Q: What is the target?

A: It is pyrroloquinoline quinone biosynthesis protein D from Sphingomonadales, or possibly one domain of it. The binder is an antibody Fv. Every structure and binding effect discussed here is calculated, with none measured.

Q: Here is the target sequence: MTDALRKLDDTYSETAIDDEIVLMSLRSGDFFSLQGTARSIWLLIDGSRTRANIVAALAAEYGVEPGAIAPDLDAFVAELQGVGVLAGG

And here is the starting Fv: VH: QVQLQQSGPELVKPGASVKMSCKASGYGARFSSIGWVKQRTGQGLEWIGEIYPIKGNTYYNEKFKDKATLTADKSSNTAYMQLSSLTSEDSAVYFCARIGFGLYRPMDYWGQGTTVTVSS VL: DIELTQSPASLSASVGETVTITCRASGNIFGNLAWYQQKQGKSPQLLVYKASILADGVPSRFSGSGSGTQYSLKINSLQPEDFGSYYCQHYLSRQPPTFGGGTKLEIK

Computed backbone of the complex, before any changes:
Amino acid sequence: MTDALRKLDDTYSETAIDDEIVLMSLRSGDFFSLQGTARSIWLLIDGSRTRANIVAALAAEYGVEPGAIAPDLDAFVAELQGVGVLAGG
Amino acid sequence: QVQLQQSGPELVKPGASVKMSCKASGYGARFSSIGWVKQRTGQGLEWIGEIYPIKGNTYYNEKFKDKATLTADKSSNTAYMQLSSLTSEDSAVYFCARIGFGLYRPMDYWGQGTTVTVSS
Amino acid sequence: DIELTQSPASLSASVGETVTITCRASGNIFGNLAWYQQKQGKSPQLLVYKASILADGVPSRFSGSGSGTQYSLKINSLQPEDFGSYYCQHYLSRQPPTFGGGTKLEIK
């Protein structure tokens, strides 16, 4: 069983610039800016980490309970799935 | 819900400095950037800059780079803006707002504003 | 830097009418546009982001549209609480996220 979050690599390009990642959807031509926590989440999605793994990693990094960050992660995952760069949805 | 509470009104003399606060509550405020906006009476909105409190990163509108200084205390979820060398042009309402951290970065929750009046 | 031009600067309308406010960007912003409502003496409130997505709690009589450099906010069947000022804002990556000049919507 693998519930690991999976990027759909053929649907986007990305460029790291300073502390930002700029994503471009290859399907729509849309540009997105990932900064701060969004950038951290994106980098944690490496094909081996589940939602729970990412929640735990962020909670540990920020010194908060997993429940404090989980809703924000879920909302962001839904956005990524909605624009077609993350599997699922 | 994210809520942003700003400090009260300031009446100050030209040449002075003022420091105002924006205290955030709710989950999203802790992990998001805080933006600052100026509005003079009867005028539109001007973006001043933003701060990411977790790491302290700041980004400024070049127009405000020598006027405004953004800081934050992540332990209290409070962002601060200091305005220096005040003139009558600095009399305005100053808003703080949360910037969404996901794919879309609109200012989705706003404080009530801090009125600064610079008088001689 | 990207500049946003809103039109009209002011608009008078009656309850029940439909109005459209426009926002033109000086360069492509790829749908990275938000609309805010500000009632007199109050803070702005988010209405629309990503050009067309309604924020939570915003009535369906509001709609946003557009792409590239041309964007619109439409308000169907105006209600008394809709009068106030409206601002567009872009948040294109690597650009200062500037606002349009605003549109004041007044009751006729």

Where is the site?

A: It spans target helices bearing Thr37, Tyr62, Asp72, Phe76 and Glu79, and strands bearing Glu20, Phe31 and Phe32. Numbering runs sequentially along each chain, without an antibody scheme, and binder residues are marked VH or VL.

Q: What does VH Leu103Ile, in CDR-H3, do?

A: It is predicted to be tolerated, with no real change, so the starting design stays. Leucine nestles among target Phe32, Phe76, Glu79, Leu80 and Val83, and its backbone hydrogen-bonds to Glu79. Isoleucine, equally hydrophobic but branched differently, keeps everything except the Leu80 contact.

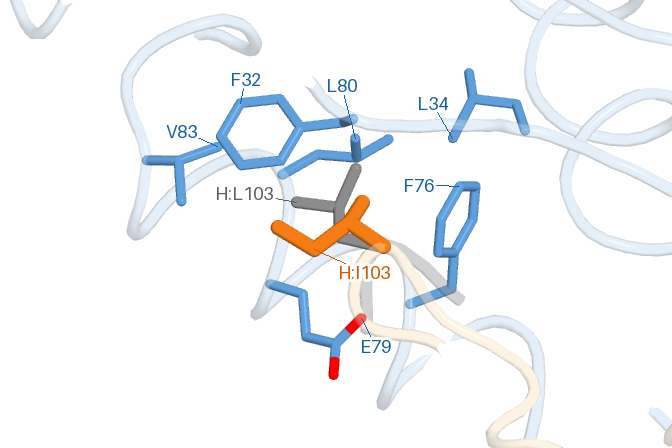
VH Leu103Ile beside target Phe32, Phe76, Glu79 and Leu80, with the old side chain gray, the new one orange and target residues blue. Dashes in these pictures mark polar contacts in a single prediction; the text counts only contacts that most of the models share.

Q: And VH Leu103Tyr?

A: This mutant is a far poorer predicted binder and is dropped. Tyrosine loses target Phe76, Leu80 and the backbone bond to Glu79. VH Tyr104 also leaves target Phe32, and VL Arg94 loses its salt bridge to target Glu20. A bulky ring with a polar tip probably fits this largely hydrophobic pocket badly.

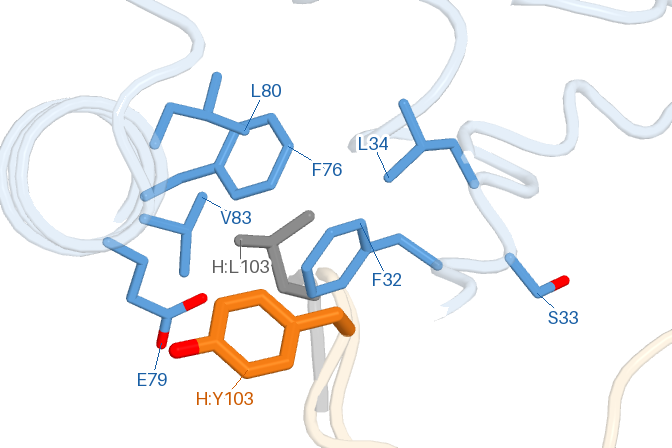
VH Leu103Tyr with target Phe32, Phe76, Glu79, Leu80 and Val83.

Q: What about VH Leu103Gln?

A: It is predicted to be severely damaging, so leucine stays. The modelled complex is too uncertain for contacts to be read. Plausibly, a polar amide gives up water here without finding partners among the hydrophobic side chains.

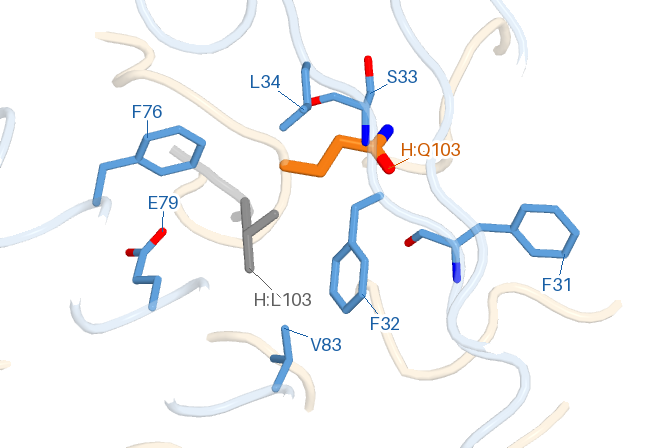
VH Leu103Gln, laid onto the earlier design's pose, near target Phe32, Phe76, Glu79 and Val83.

Q: How does VH Arg30Ile fare together with VH Lys55Thr?

A: The pair is predicted to be advantageous and becomes the best design so far. In CDR-H1, arginine lay against target Val64, whereas isoleucine meets target Ala68 and makes a backbone hydrogen bond to Asp72. In CDR-H2, threonine reaches target Tyr62, where lysine had no lasting contact.

VH Phe31 shifts its backbone bond from target Thr37 to Asp72 and leaves Val64. VH Phe101 gains target Ile41, while VH Tyr52 loses target Gly36. The loops seem to settle differently against the helices, but neither replacement can be credited alone.

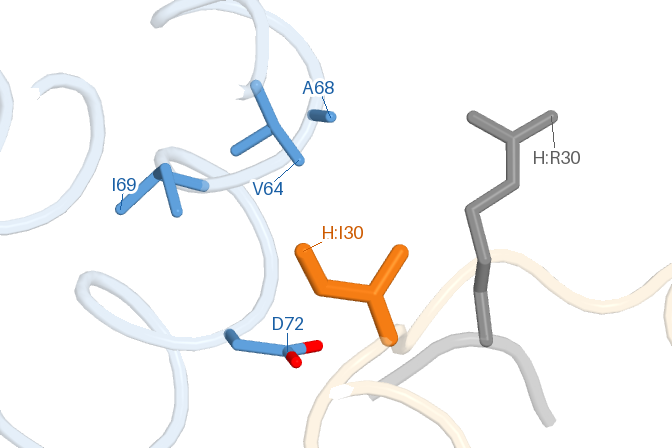
VH Arg30Ile, with the old binder laid onto the new pose, near target Val64, Ala68, Ile69 and Asp72.

Q: What happens with VH Tyr104Leu?

A: It is predicted to bind more weakly than the best design so far and is not kept. This CDR-H3 tyrosine rests against target Phe32 and Glu79, while leucine reaches only Glu79. The lost meeting of two aromatic rings is a likely cause.

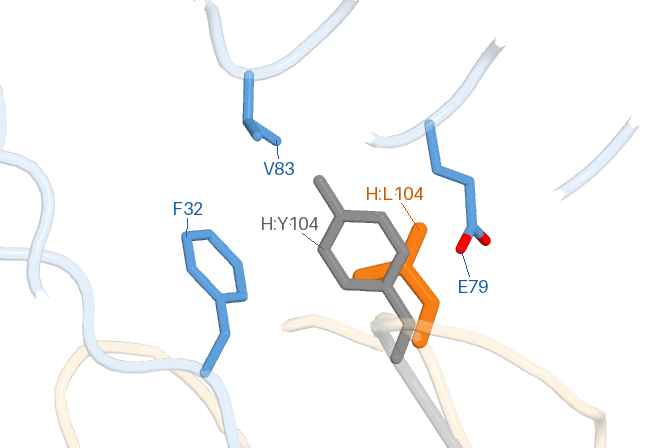
VH Tyr104Leu with target Phe32, Glu79 and Val83.

Q: And VL Lys50Arg, in CDR-L2?

A: It is about level by the score, so lysine remains. Lysine touches target Asp30 and Phe32 and hydrogen-bonds to the backbone of target Phe31. Arginine gives up Phe32 and that bond but forms a salt bridge with Asp30, apparently an even exchange.

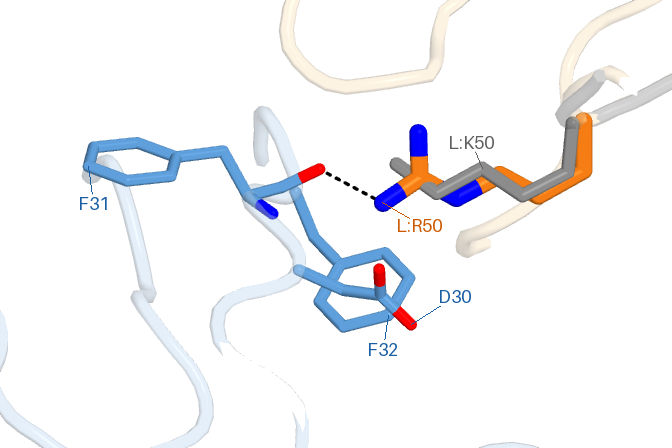
VL Lys50Arg with target Asp30, Phe31 and Phe32.

Q: What of VH Gly102Asn with VH Leu103Ile?

A: The result is far inferior by the score and is discarded. Glycine only grazes the target, and asparagine does no more. Isoleucine loses target Leu80 and, this time, the backbone bond to Glu79. Despite some gains in the other VH loops, VH Phe101 leaves target Thr37 and VL Lys50 leaves target Phe32. Since isoleucine was tolerated in the starting design, the loop may need glycine's flexibility, though asparagine is not tested alone.

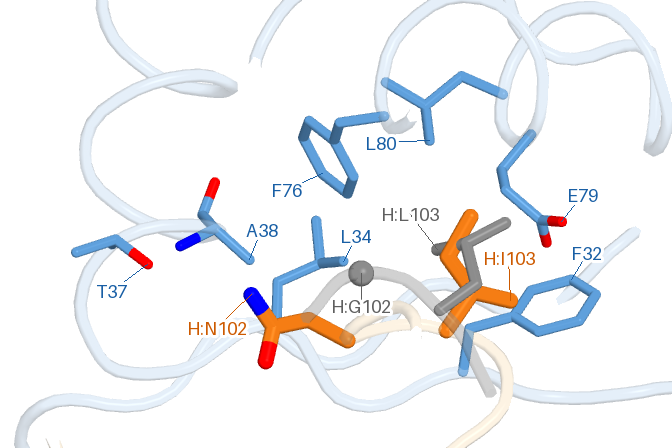
VH Gly102Asn and VH Leu103Ile near target Phe32, Thr37, Phe76 and Glu79.

Q: And VH Ser32Gly with VH Leu103Ile?

A: That combination is a poorer predicted binder, and neither replacement is kept. VH position 32 has no persistent target contact with either residue, while isoleucine misses target Phe76 and Leu80. VH Tyr27 and VH Tyr52 gain contacts, but VH Ile30 leaves target Ala68, and both it and VH Phe31 lose their backbone bonds to target Asp72. Glycine may loosen CDR-H1, although the two effects cannot be separated.

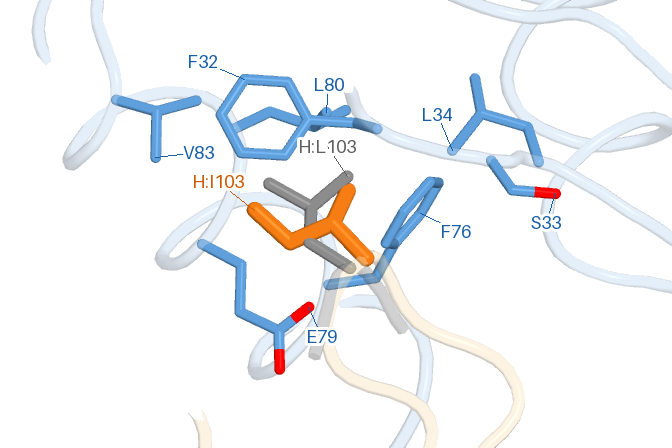
VH Leu103Ile in the double mutant, with target Phe32, Phe76, Glu79 and Leu80.

Q: How about VH Leu103Phe?

A: It is predicted to bind much more weakly and is set aside. Phenylalanine keeps all of leucine's contacts and adds target Leu34, while VL Arg94 loses target Ile17. These contacts do not explain so large a fall. Taken with tyrosine, the result suggests that a rigid ring suits the pocket poorly, even without a hydroxyl.

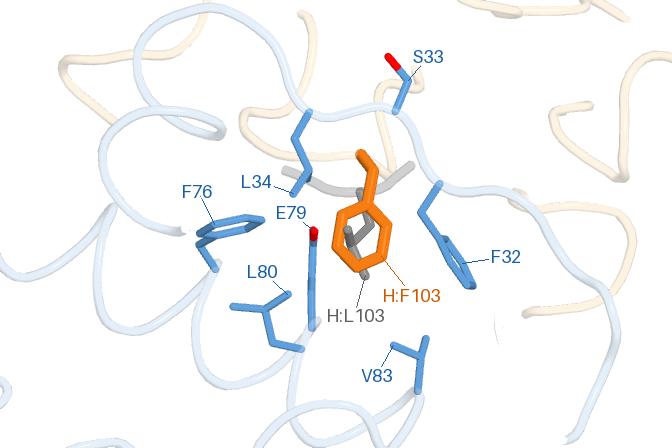
VH Leu103Phe with target Phe32, Leu34, Phe76, Leu80 and Val83.

Q: What does VH Tyr52Leu, in CDR-H2, do?

A: This mutant is superior by the score and takes over as the best design so far. Tyrosine hydrogen-bonded to target Thr37 in the starting design, but by now has no stable target contact, and leucine makes none either. The contacts leave the gain unexplained.

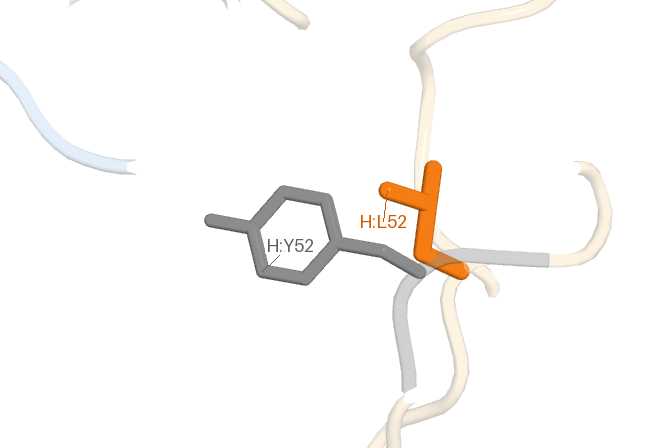
VH Tyr52Leu, with no target residue near enough to be drawn.

Q: Next, VH Phe31Tyr?

A: It is predicted to be highly damaging, so phenylalanine stays. Both rings lie against target Thr37, Tyr62, Ile69 and Asp72. Tyrosine hydrogen-bonds to Asp72 and the Ala68 backbone, while its own backbone bond moves from Asp72 to Thr37. However, VH Ile30 loses its hold on target Ala68 and Asp72, and VH Thr55 leaves target Tyr62. Accommodating the hydroxyl seems to displace the neighbors at a cost the new bonds cannot repay.

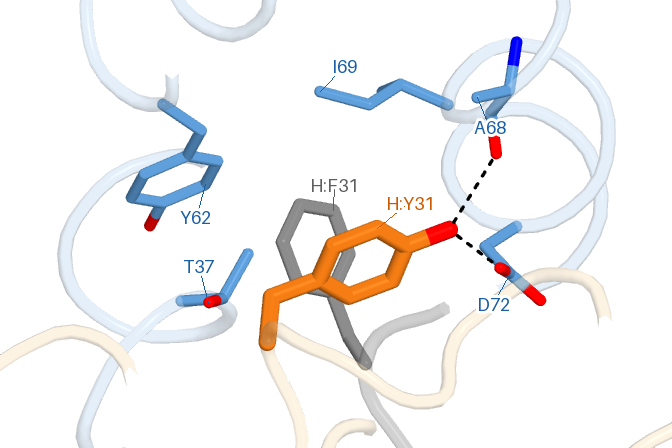
VH Phe31Tyr with target Thr37, Tyr62, Ala68, Ile69 and Asp72.

Q: And VH Tyr104Arg?

A: Arginine gives a poorer predicted binder and is not adopted. It forms a salt bridge with target Glu79 but loses tyrosine's packing against that residue and Phe32. As with leucine, the missing Phe32 contact may be what matters, and a charge pair does not appear to compensate.

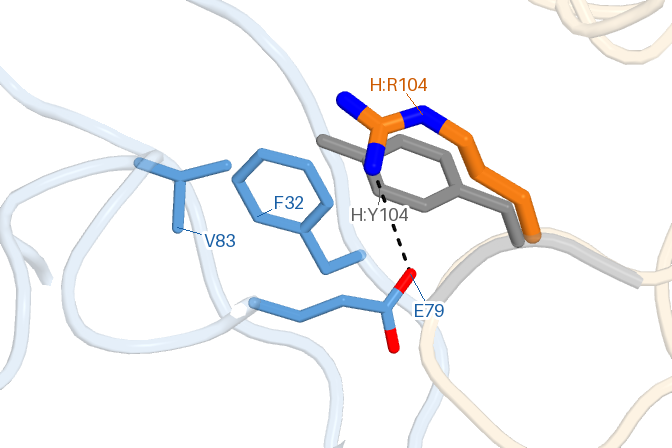
VH Tyr104Arg with target Phe32, Glu79 and Val83.

Q: What about VH Thr55Lys with VH Leu103Ile?

A: This mutant is predicted to bind far more weakly, so both replacements are dropped. Lysine touches target Tyr62, as threonine does. Isoleucine loses target Phe76 and Leu80, and VH Tyr104 comes away from target Phe32. The looser CDR-H3 fit may contribute, but the share due to lysine is unknown.

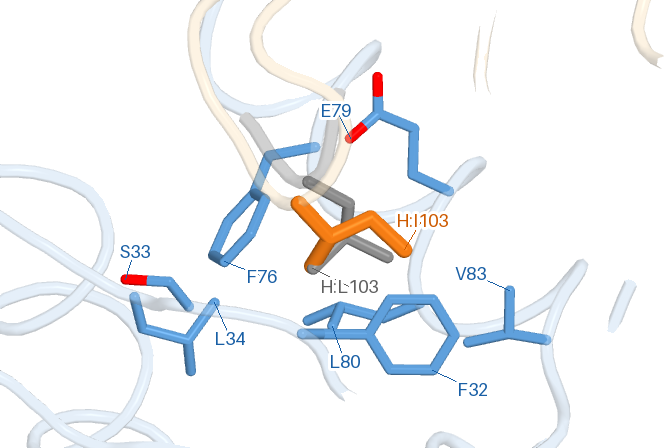
VH Leu103Ile in the double mutant, near target Phe32, Phe76, Leu80 and Val83.

Q: How does VH Phe31Ile do with VH Leu103Gln?

A: It is far inferior by the score and goes no further. Isoleucine holds target Thr37 and Asp72 but falls short of Tyr62 and Ile69. Glutamine retains only target Phe32 and the backbone bond to Glu79. New contacts from VH Tyr27 and VH Lys74 do not rescue the design. Glutamine alone was already very damaging in the predictions, so isoleucine's part is unclear.

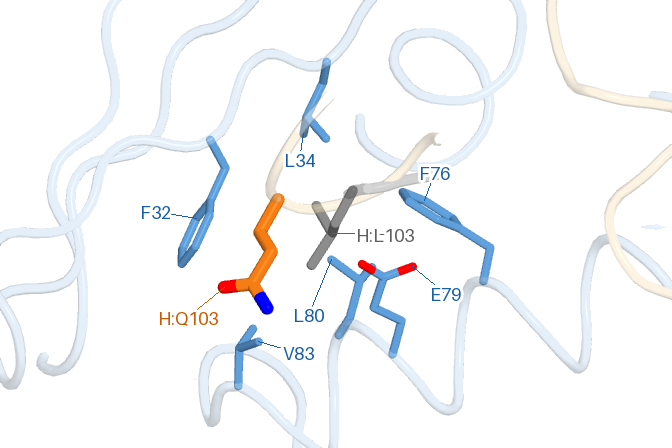
VH Leu103Gln in the double mutant, with target Phe32, Phe76, Glu79 and Leu80.

Q: And VH Gly28Ser with VH Phe31Asp?

A: Together they are predicted to be damaging and are left behind. Glycine brushes target Ala68, Pro71 and Asp72, and serine only Ala68. Aspartate hydrogen-bonds to target Thr37 but abandons Tyr62, Ile69 and Asp72. VH Ile30 also loses target Ala68, and VH Thr55 loses target Tyr62. A short, acidic side chain probably suits this hydrophobic spot beside Asp72 poorly, though serine may contribute.

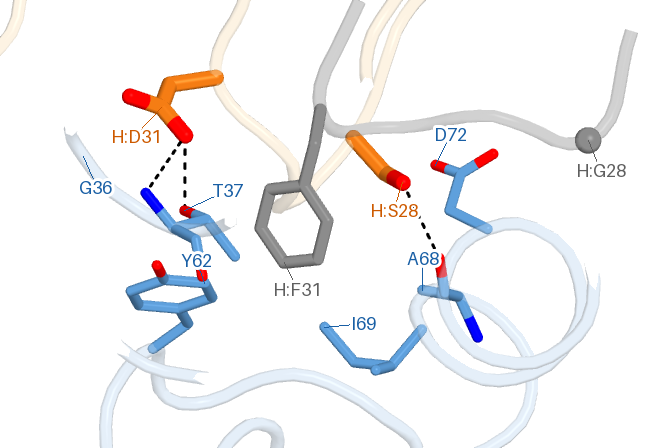
VH Phe31Asp and VH Gly28Ser near target Thr37, Tyr62, Ala68, Ile69 and Asp72.

Q: What happens with VH Phe101Trp and VL Phe30Ile?

A: The mutant is predicted to bind more tightly, and both replacements are kept. In CDR-H3, tryptophan meets the same target residues as phenylalanine: Thr37, Ala38, Ile41, Asp72 and Phe76. In CDR-L1, isoleucine preserves the contact with target Phe31. The larger ring may fill the space between helices better, but unchanged partners do not explain the gain or show which replacement supplies it.

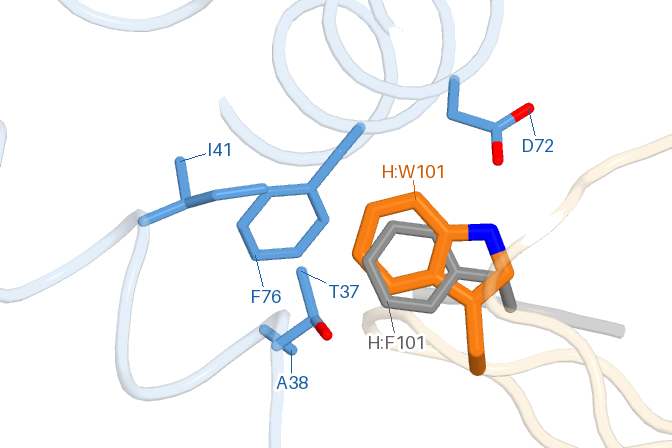
VH Phe101Trp with target Thr37, Ala38, Ile41, Asp72 and Phe76.

Q: Which design is best overall?

A: That last mutant, carrying VH Arg30Ile, VH Tyr52Leu, VH Lys55Thr, VH Phe101Trp and VL Phe30Ile. It is a far better predicted binder than the start, and its interface is modelled with confidence.

Its sequence is: VH: QVQLQQSGPELVKPGASVKMSCKASGYGAIFSSIGWVKQRTGQGLEWIGEILPITGNTYYNEKFKDKATLTADKSSNTAYMQLSSLTSEDSAVYFCARIGWGLYRPMDYWGQGTTVTVSS VL: DIELTQSPASLSASVGETVTITCRASGNIIGNLAWYQQKQGKSPQLLVYKASILADGVPSRFSGSGSGTQYSLKINSLQPEDFGSYYCQHYLSRQPPTFGGGTKLEIK

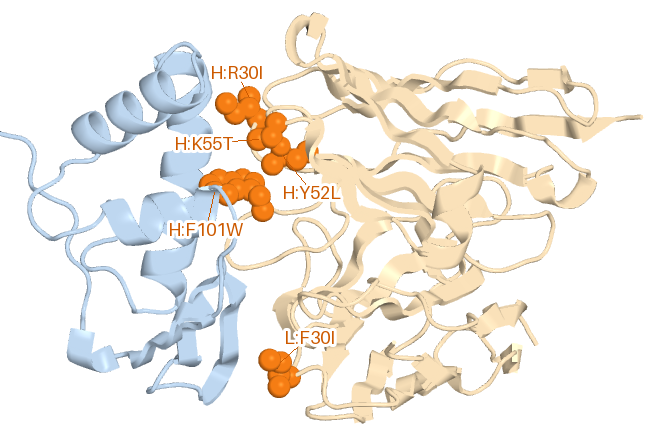
The whole final complex, with the target pale blue, the binder pale orange and side chains that differ from the start as orange spheres.

Q: What does this target want from a binder?

A: The predictions favor closely fitted hydrophobic side chains backed by main-chain hydrogen bonds. VH Leu103 suits the pocket lined by target Phe32, Phe76, Leu80 and Val83. Aromatic rings are favored at VH 31, as phenylalanine against target Tyr62 and Ile69, and at VH 104, as tyrosine against target Phe32. VH Trp101 lies by target Ile41 and Phe76, while the backbones of VH Ile30 and VH Phe31 hold target Asp72.

VH Leu52 is preferred to tyrosine. Support for VH Ile30, VH Thr55, VH Trp101 and VL Ile30 comes only from paired replacements. In the final model, VL Arg94 pairs with target Asp19 and Glu20, and VL 50 appears to accept lysine or arginine.

The predictions argue against rings or glutamine at VH 103, a hydroxyl on the VH 31 ring, and leucine or arginine at VH 104. Isoleucine at VH 103 is tolerated alone, but every combination containing it fares worse. Extra hydrogen bonds or salt bridges bring no predicted gain here when they cost existing packing.